# Side-chain chemistry of a minibinder against an acetyltransferase domain

A surface that mixes aromatic, aliphatic and charged groups poses a chemical problem: a binder must cover the oily patches without leaving buried polar groups unpaired. The surface here belongs to an N-acetyltransferase domain-containing protein from Alphaproteobacteria, and the binder is an 89-residue helical miniprotein. All structures and shifts in binding come from computation, with none measured.

Target sequence: MNSIVVREILPSELALLASLYGECFADSYPEPATYSLLRTPGAWCHIAFGDVDDTPLGFSIGRAILDEAELLSIGALTSARRRGVATALLQANFISAQCMGARMIHLEVGEDNPGAVLLYRKLGFRMTGRRENYYLRANRRRVAAILMTAELSDEN

Starting binder: MKAEIIKQALARLFREFWPAKHRLLMAVKDPKLFKKGEKALDKLEEKSEKKLVKLVKKAGGDPDKALEKFYKKVEKKQNKIIDKMAEKQ

The predicted pose of the binder on its target:
């Protein structure tokens, strides 16, 4: 049985984060740019691992400001799909946001990603808005963002 | 009362600039163009902060409609910065 372990990134793992970014999004990025996202006050970064072999499986980045949080980015390796990695990362983000005092968590997702929208709805997110012509995709196409929010509860 | 409105409006402004930097990261692969775009977004954020405070202080009543219009205007400027950098690469 392979379970998923999610924990906060260590300072020694910044290169791992950059690698996961590249693998999850099938592209190359300026490595210093991925680090700049984490320098923002209130930010956290999680890495998901397989608990038996410590294989990195995915990541997420979020932040809290005052009583509201946001999920900036989430990615799972293609080889780790259907193992619940994204769910585990989202649940860790809820915990981190609650620990920071947030009462809600927001995200933005492209309308061209209905699978992610369905996952977020299953985990308690509701659509709260839409931003037209928000993401720039390949071939210069623009895609709307769906805005979603989940309430964070003190209840267990 | 206006102080609490400003505090919450600024928090939203700051929250919304972080995804703009991420959108820049996803759209711009050239490190020099990314850094140029990041600096442009930082300057826009600083200017937007000042304009937001003035907008709330000058509001005669509930500023919600004016704030929503302001955030949409900032978003369009963010998109323009991102587009300009992506076009150059």
């Amino acid at each position: 049985m392979n379970s998923i372990v999610v924990r906060e990134i260590l300072p020694s793992e910044l290169a791992l984060l950059a690698s996961l970014y590249g693998e999850c999004f099938a592209d190359s990025y300026p490595e210093p740019a991925t680090y700049s996202l984490l320098r923002t006050p209130g930010a956290w970064c999680h890495i998901a691992f397989g608990d038996v072999d410590d294989t990195p499986l995915g990541f997420s980045i979020g932040r809290a400001i005052l009583d509201e949080a946001e999920l900036l980015s989430i990615g799972a390796l293609t080889s780790a799909r259907r193992r619940g990695v994204a769910t585990a990362l989202l649940q860790a983000n809820f915990i981190s946001a609650q620990c920071m005092g947030a009462r809600m968590i927001h995200l933005e997702v492209g309308e061209d990603n209905p699978g992610a929208v369905l996952l977020y709805r299953k985990l308690g997110f509701r659509m709260t808005g839409r931003r037209e012509n928000y993401y720039l995709r390949a071939n210069r196409r623009r895609v709307a963002a769906i805005l979603m929010t989940a309430e964070l509860s003190d209840e267990n | 009362m206006k102080a609490e409105i400003i505090k919450q409006a600024l928090a939203r402004l700051f929250r919304e600039f972080w995804p703009a930097k991420h959108r820049l990261l996803m759209a711009v692969k050239d490190p020099k163009l990314f850094k140029k775009g990041e600096k442009a977004l930082d300057k826009l954020e600083e200017k937007s902060e000042k304009k937001l405070v003035k907008l709330v202080k000058k509001a005669g009543g509930d500023p919600d409609k004016a704030l929503e219009k302001f955030y949409k205007k900032v978003e369009k400027k963010q998109n323009k910065i991102i587009d300009k950098m992506a076009e150059k690469q």

Binder helix 1 runs across the site, with W18 among target L37, T40, I61 and L72, and H22 against target Y21 and S73. Helices 2 and 3 add scattered contacts. Each candidate makes changes to the running best and is compared with it.

## The core helix and its surroundings

Candidate 1, Q8→R + K21→E + R23→Q + A86→L, is expected to hurt binding greatly. No reliable bound arrangement emerges. Binder Q8, K21 and A86 only graze the target, whereas R23 hydrogen-bonds to target Y134 and rests on Y134 and Y135. Its loss is the likeliest cause, though the changes are not separated.

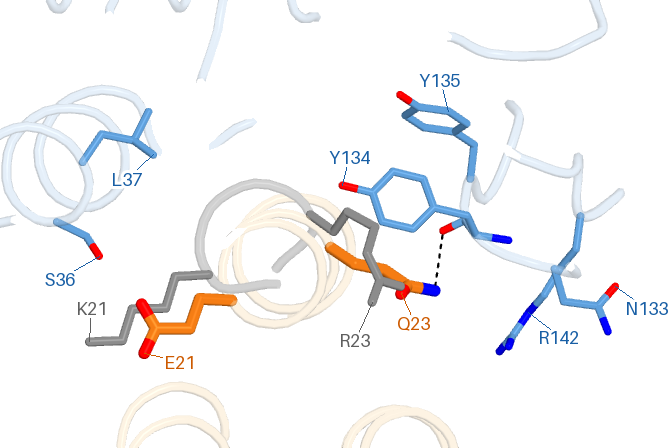
R23→Q and K21→E near target L37, Y134 and Y135, with old side chains gray, new ones orange and target residues blue. Here and below, any dashes link polar atoms that lie close in one sampled model; the text follows the consensus of the predictions, so the two can differ.

With R23→M alone, candidate 2 has sharply reduced predicted binding. Again the binder finds no dependable placement. Methionine is long and flexible but lacks arginine's charge and hydrogen-bond donors, suggesting that the target's tyrosine pair needs more than a nonpolar chain.

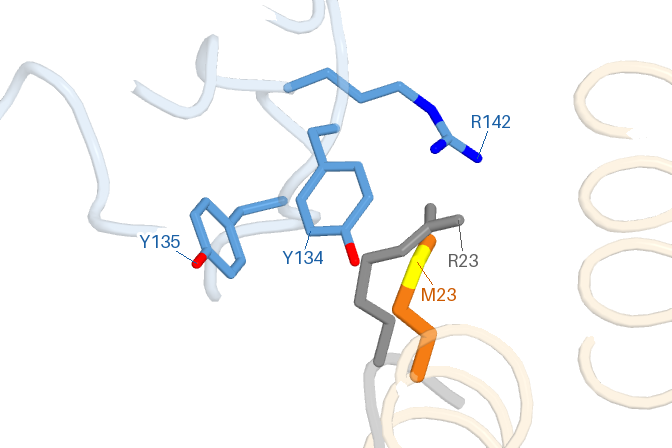
R23→M beside target Y134, Y135 and R142.

Candidate 3, P19→F, is expected to help and becomes the running best. The ring keeps proline's contacts with target E70, L72 and E108 and also reaches L107. Nearby, binder R15 gains a hydrogen bond to target H106 while losing packing on I65 and E68. Phenylalanine probably fills the space over the target's strands better, and removing a proline may also steady helix 1.

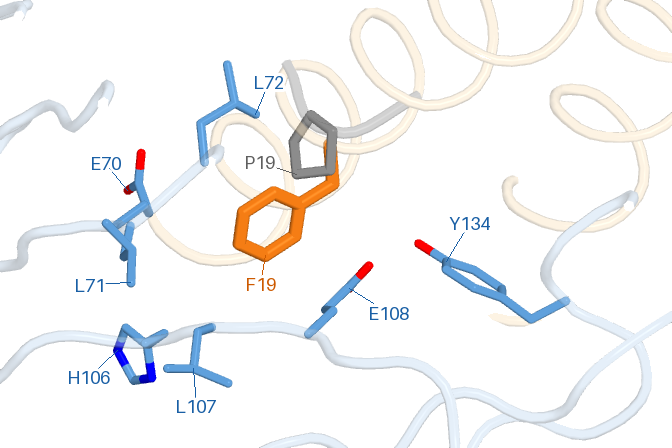
P19→F among target E70, L72, L107 and E108.

For candidate 4, K72→D, predicted binding is reduced. Neither side chain at this helix 3 position steadily touches the target, so direct contacts do not explain the result. A salt bridge from binder K7 to target D67 disappears, and aspartate's poor fit to helices may contribute.

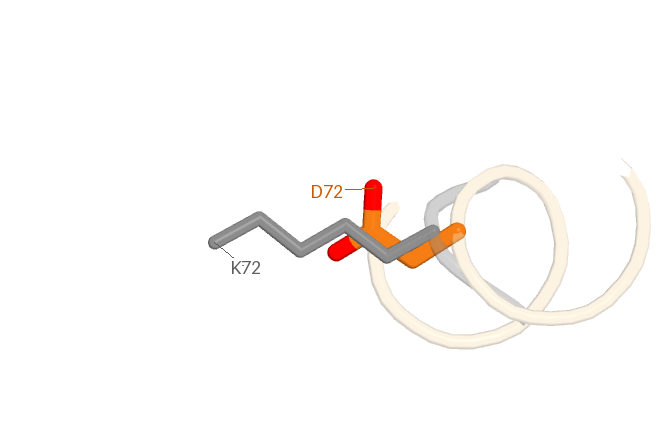
K72→D, with no target residue close enough to draw.

R23→L, candidate 5, is expected to hurt severely. The model cannot settle on a bound position. Like methionine, leucine cannot replace the hydrogen bond from arginine's side chain to the backbone of target Y134, which strengthens the case for a charged donor here.

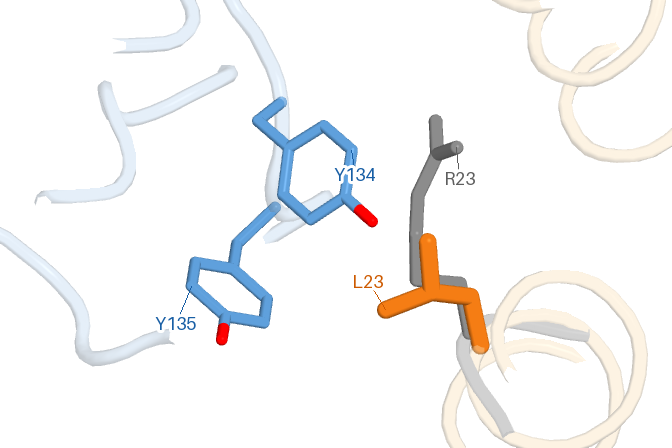
R23→L next to target Y134 and Y135.

Candidate 6 carries L25→T, and predicted binding is much reduced. Leucine lies against target Y21, Y29, A33 and T34. Threonine keeps only the packing on A33, adding a hydrogen bond to Y21 and a backbone one with Y29. These polar links apparently do not repay the lost cover over the tyrosine rings.

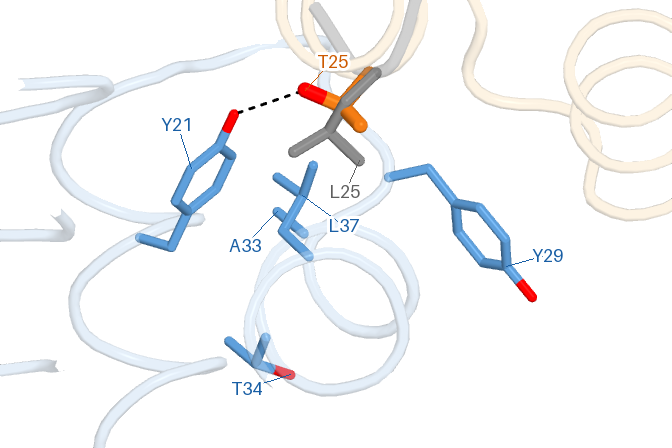
L25→T facing target Y21, Y29, A33 and T34.

## Helix 2 and the rim of the site

Predicted binding is improved by P31→L in candidate 7, which becomes the running best. Binder P31 touches target P30, while leucine spans both P30 and P32. Proline rings offer nonpolar surface that a longer aliphatic chain can plausibly cover better.

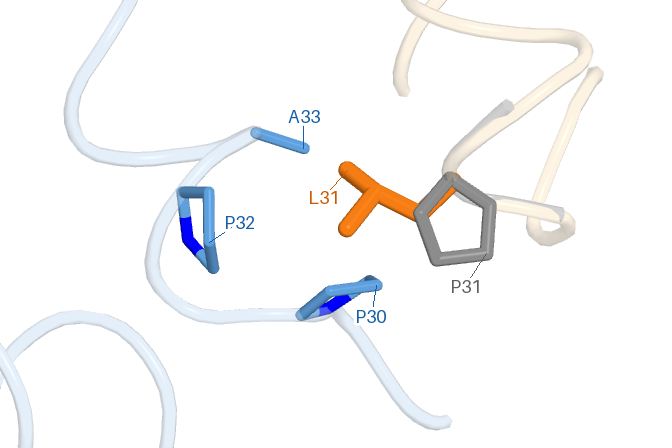
P31→L beside target P30, P32 and A33.

Candidate 8, A3→E + Q8→R + F14→K + E75→L, is expected to help, and all its changes are carried forward. Binder R8 forms a salt bridge with target D67. K14 preserves phenylalanine's backbone hydrogen bond to target R63 and its packing on I65. L75 stays on target Y134 but gives up the salt bridge to R131, and E3 makes no lasting contact. The new ion pair is an attractive explanation, but no change is isolated.

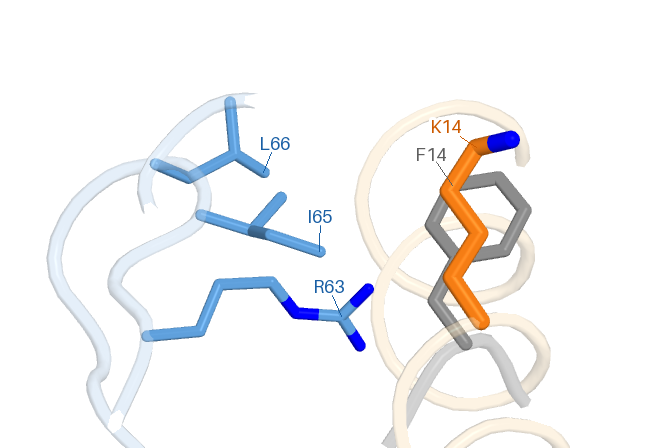
F14→K near target R63, I65 and L66.

F34→Q leaves candidate 9 with reduced predicted binding. Phenylalanine sits on target A33, which glutamine hardly reaches, and binder L31 also loses contact with target P32. The ring may both cover this small hydrophobic patch and help position helix 2.

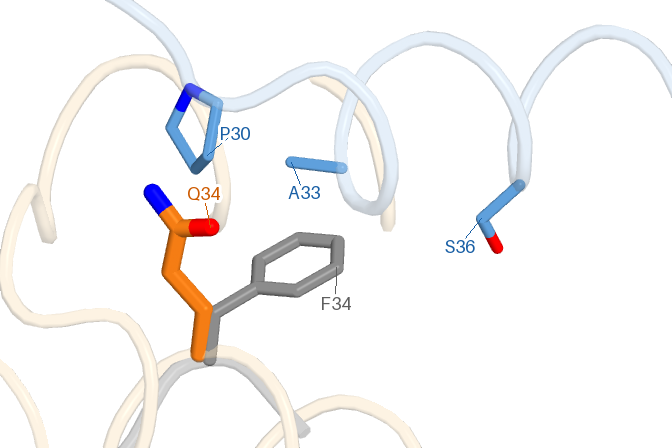
F34→Q near target P30, A33 and S36.

In candidate 10, K7→T, predicted binding is essentially unchanged, and the running best keeps lysine. Both side chains lean on target L66, so this contact seems to need neither length nor charge.

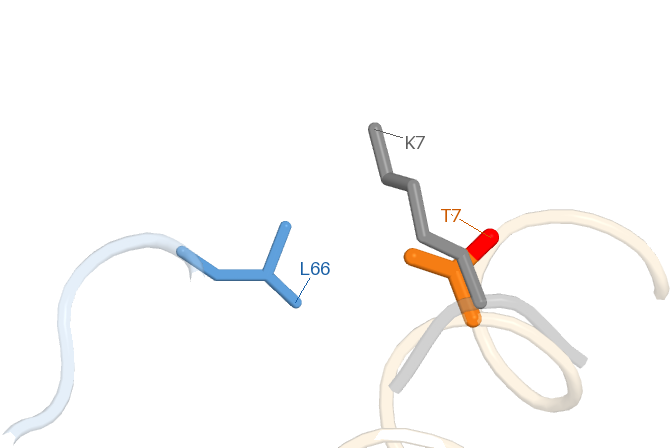
K7→T against target L66.

## The aromatic patches and outer contacts

Candidate 11, R23→Q + M26→F + K29→E + F34→Y, is expected to hurt greatly. No credible complex forms. Beyond removing binder R23, it alters M26, which lies on target F25 and Y29, and F34, which lies on A33. It also reverses the charge of binder K29, the salt-bridge partner of target D27. Earlier candidates suggest that losing R23 could suffice, so the other changes cannot be judged.

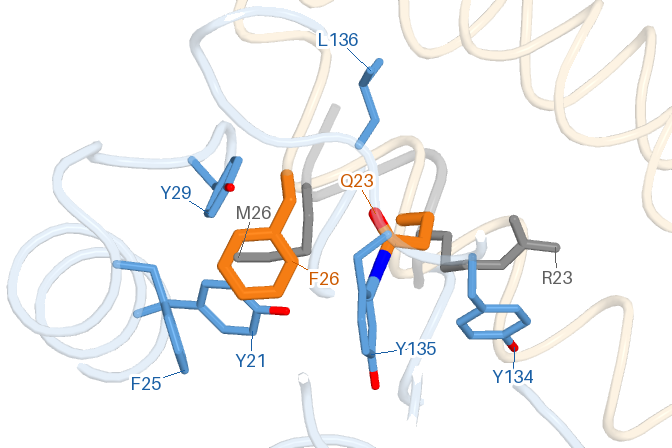
M26→F and R23→Q with target F25, Y29, Y134 and Y135.

With K14→R + W18→F + R23→K + L25→Y, candidate 12 shows reduced predicted binding. Binder F18 lacks the indole NH that bonds to the backbone of target L37, and no longer reaches I61 or G62. R14 loses the backbone bond to target R63, while Y25 extends to target T34 and L37. Notably, K23 retains arginine's hydrogen bond and packing at the target's tyrosine pair, consistent with a need for a cationic donor. The smaller ring at 18 is a plausible but unproven cause of the decline.

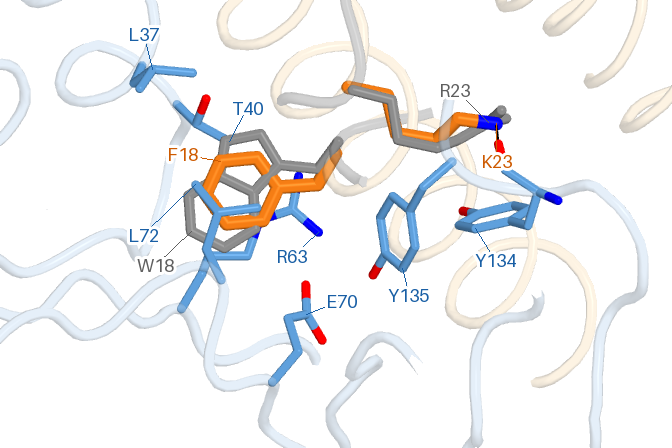
W18→F and R23→K with target L37, T40, L72, Y134 and Y135.

Predicted binding falls steeply for candidate 13, R8→M + K21→Y + L31→N + L75→I. Binder M8 cannot pair with target D67, N31 keeps target P30 but loses P32, and W18 slips off target T40. Binder Y21 remains peripheral, and I75 touches target R131 as well as Y134. The losses may add up, but their shares are unknown.

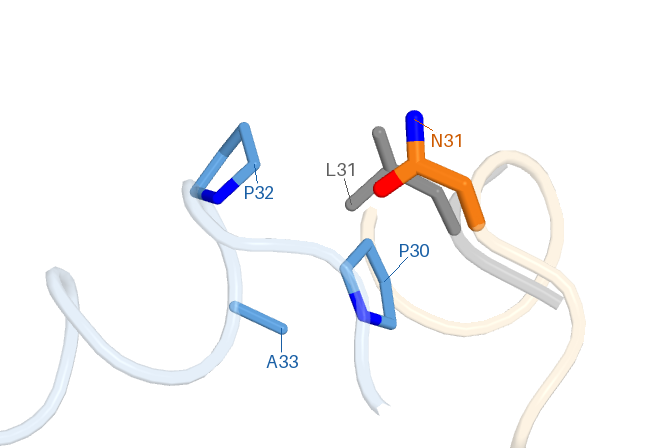
L31→N beside target P30, P32 and A33.

Candidate 14, K7→Q + R8→M + A11→R + R23→M, is also expected to hurt severely. Its placement on the target is unresolved. The changes remove the salt bridge to target D67 and alter both binder residues resting on L66, but R23→M had this effect by itself and may mask the rest.

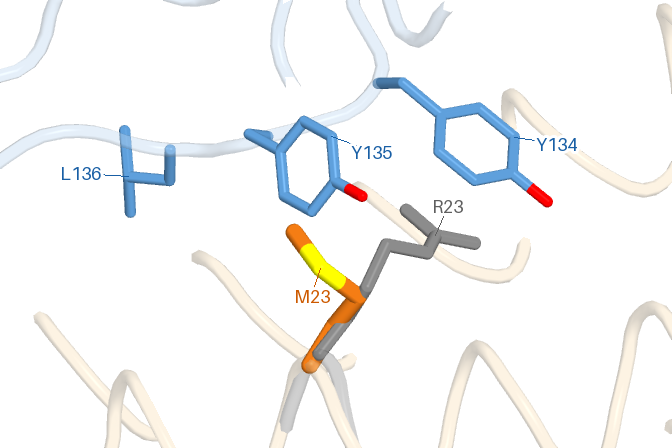
R23→M near target Y134, Y135 and L136.

N79→S, candidate 15, leaves predicted binding about level and is not retained. Asparagine only brushes target N133 and Y134, and serine makes no persistent contact, so there seems little to lose.

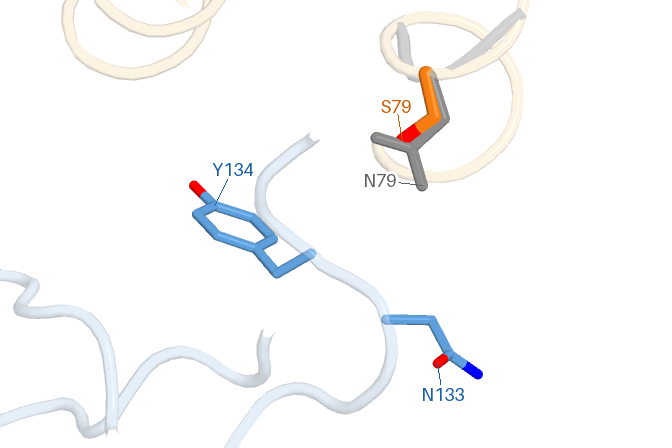
N79→S near target N133 and Y134.

## The patch around target Y21 and Y29

For candidate 16, L25→M, predicted binding is practically unchanged, so leucine stays. Methionine maintains packing on target Y21, Y29 and A33 and adds T34 and L37. Covering the tyrosines appears to matter more than extending the footprint.

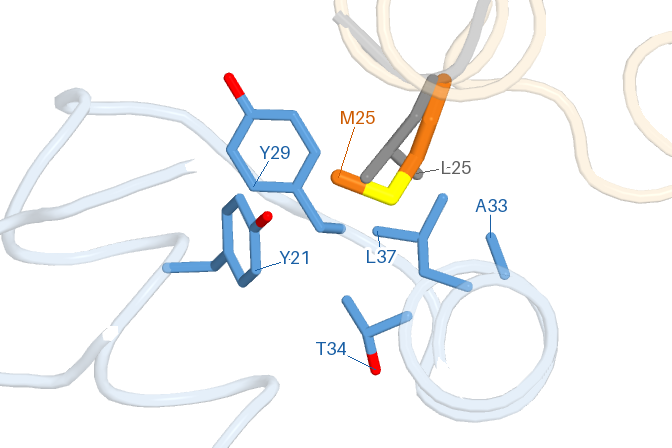
L25→M among target Y21, Y29, A33, T34 and L37.

Candidate 17, L25→I, is expected to hurt. Isoleucine touches target A33 and L37 but leaves both tyrosines. Like threonine, it branches at the β-carbon, which probably keeps its bulk too near the backbone to reach the rings. Its nonpolar character may explain why it suffers less than threonine.

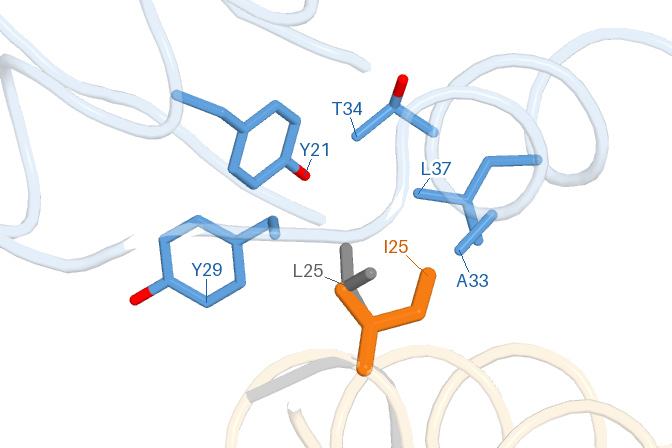
L25→I facing target Y21, Y29, A33 and L37.

K7→R + E16→D + L25→M + E87→A gives candidate 18 no clear shift in predicted binding and is not adopted. Binder R7 still rests on target L66, M25 again spreads over the tyrosine patch, and position 87 stays out of steady contact. D16 keeps the salt bridge to target R131 but lies near the like-charged E108, and binder E38 loses its hydrogen bond to target S36. Small effects may cancel.

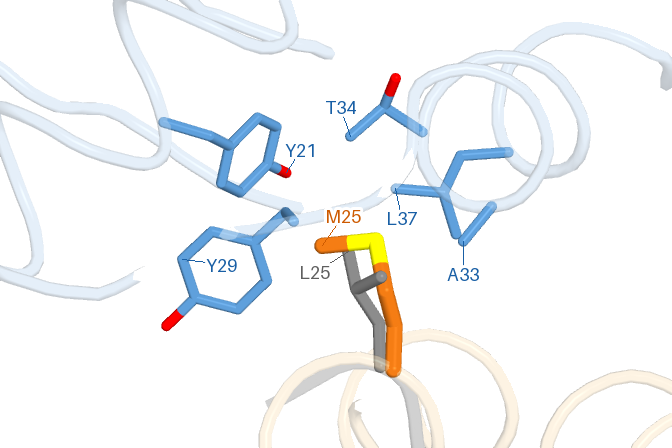
L25→M with target Y21, Y29, T34 and L37.

## The resulting complex

The overall best is candidate 8, which differs from the start by A3→E + Q8→R + F14→K + P19→F + P31→L + E75→L. Its predicted binding is greatly improved over the start, and its interface is modelled with confidence.

Final binder: MKEEIIKRALARLKREFWFAKHRLLMAVKDLKLFKKGEKALDKLEEKSEKKLVKLVKKAGGDPDKALEKFYKKVLKKQNKIIDKMAEKQ

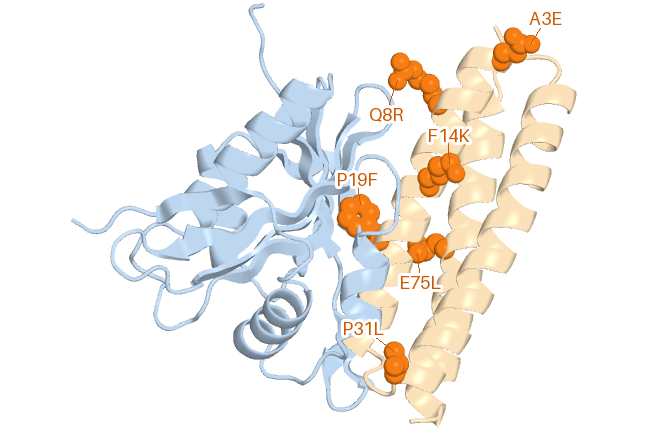
The whole final complex, with the target pale blue, the binder pale orange and side chains that differ from the start as orange spheres.

## What this target wants

The predictions most strongly favor a long cationic side chain at binder position 23, bonding to the backbone of target Y134 and lying on Y134 and Y135. Arginine is best supported, and lysine preserves the contacts. Position 25 suits leucine or methionine over target Y21 and Y29. Phenylalanine is favored at 19, over target L72 and L107, and at 34, on A33, as is leucine at 31, across P30 and P32.

Tryptophan at 18 and arginine at 8, paired with target D67, look worth keeping, though neither was varied alone. Binder H22, M26 and K29 also carry the modelled interface, as do salt bridges from R15, E16 and D83 to target E68, R131 and R142, respectively, but their individual importance is untested. Binder positions 7 and 79 tolerate the replacements tried.

The predictions argue against neutral residues at binder position 23, β-branched residues at 25, glutamine at 34 and aspartate at 72, even though the last lies away from the target.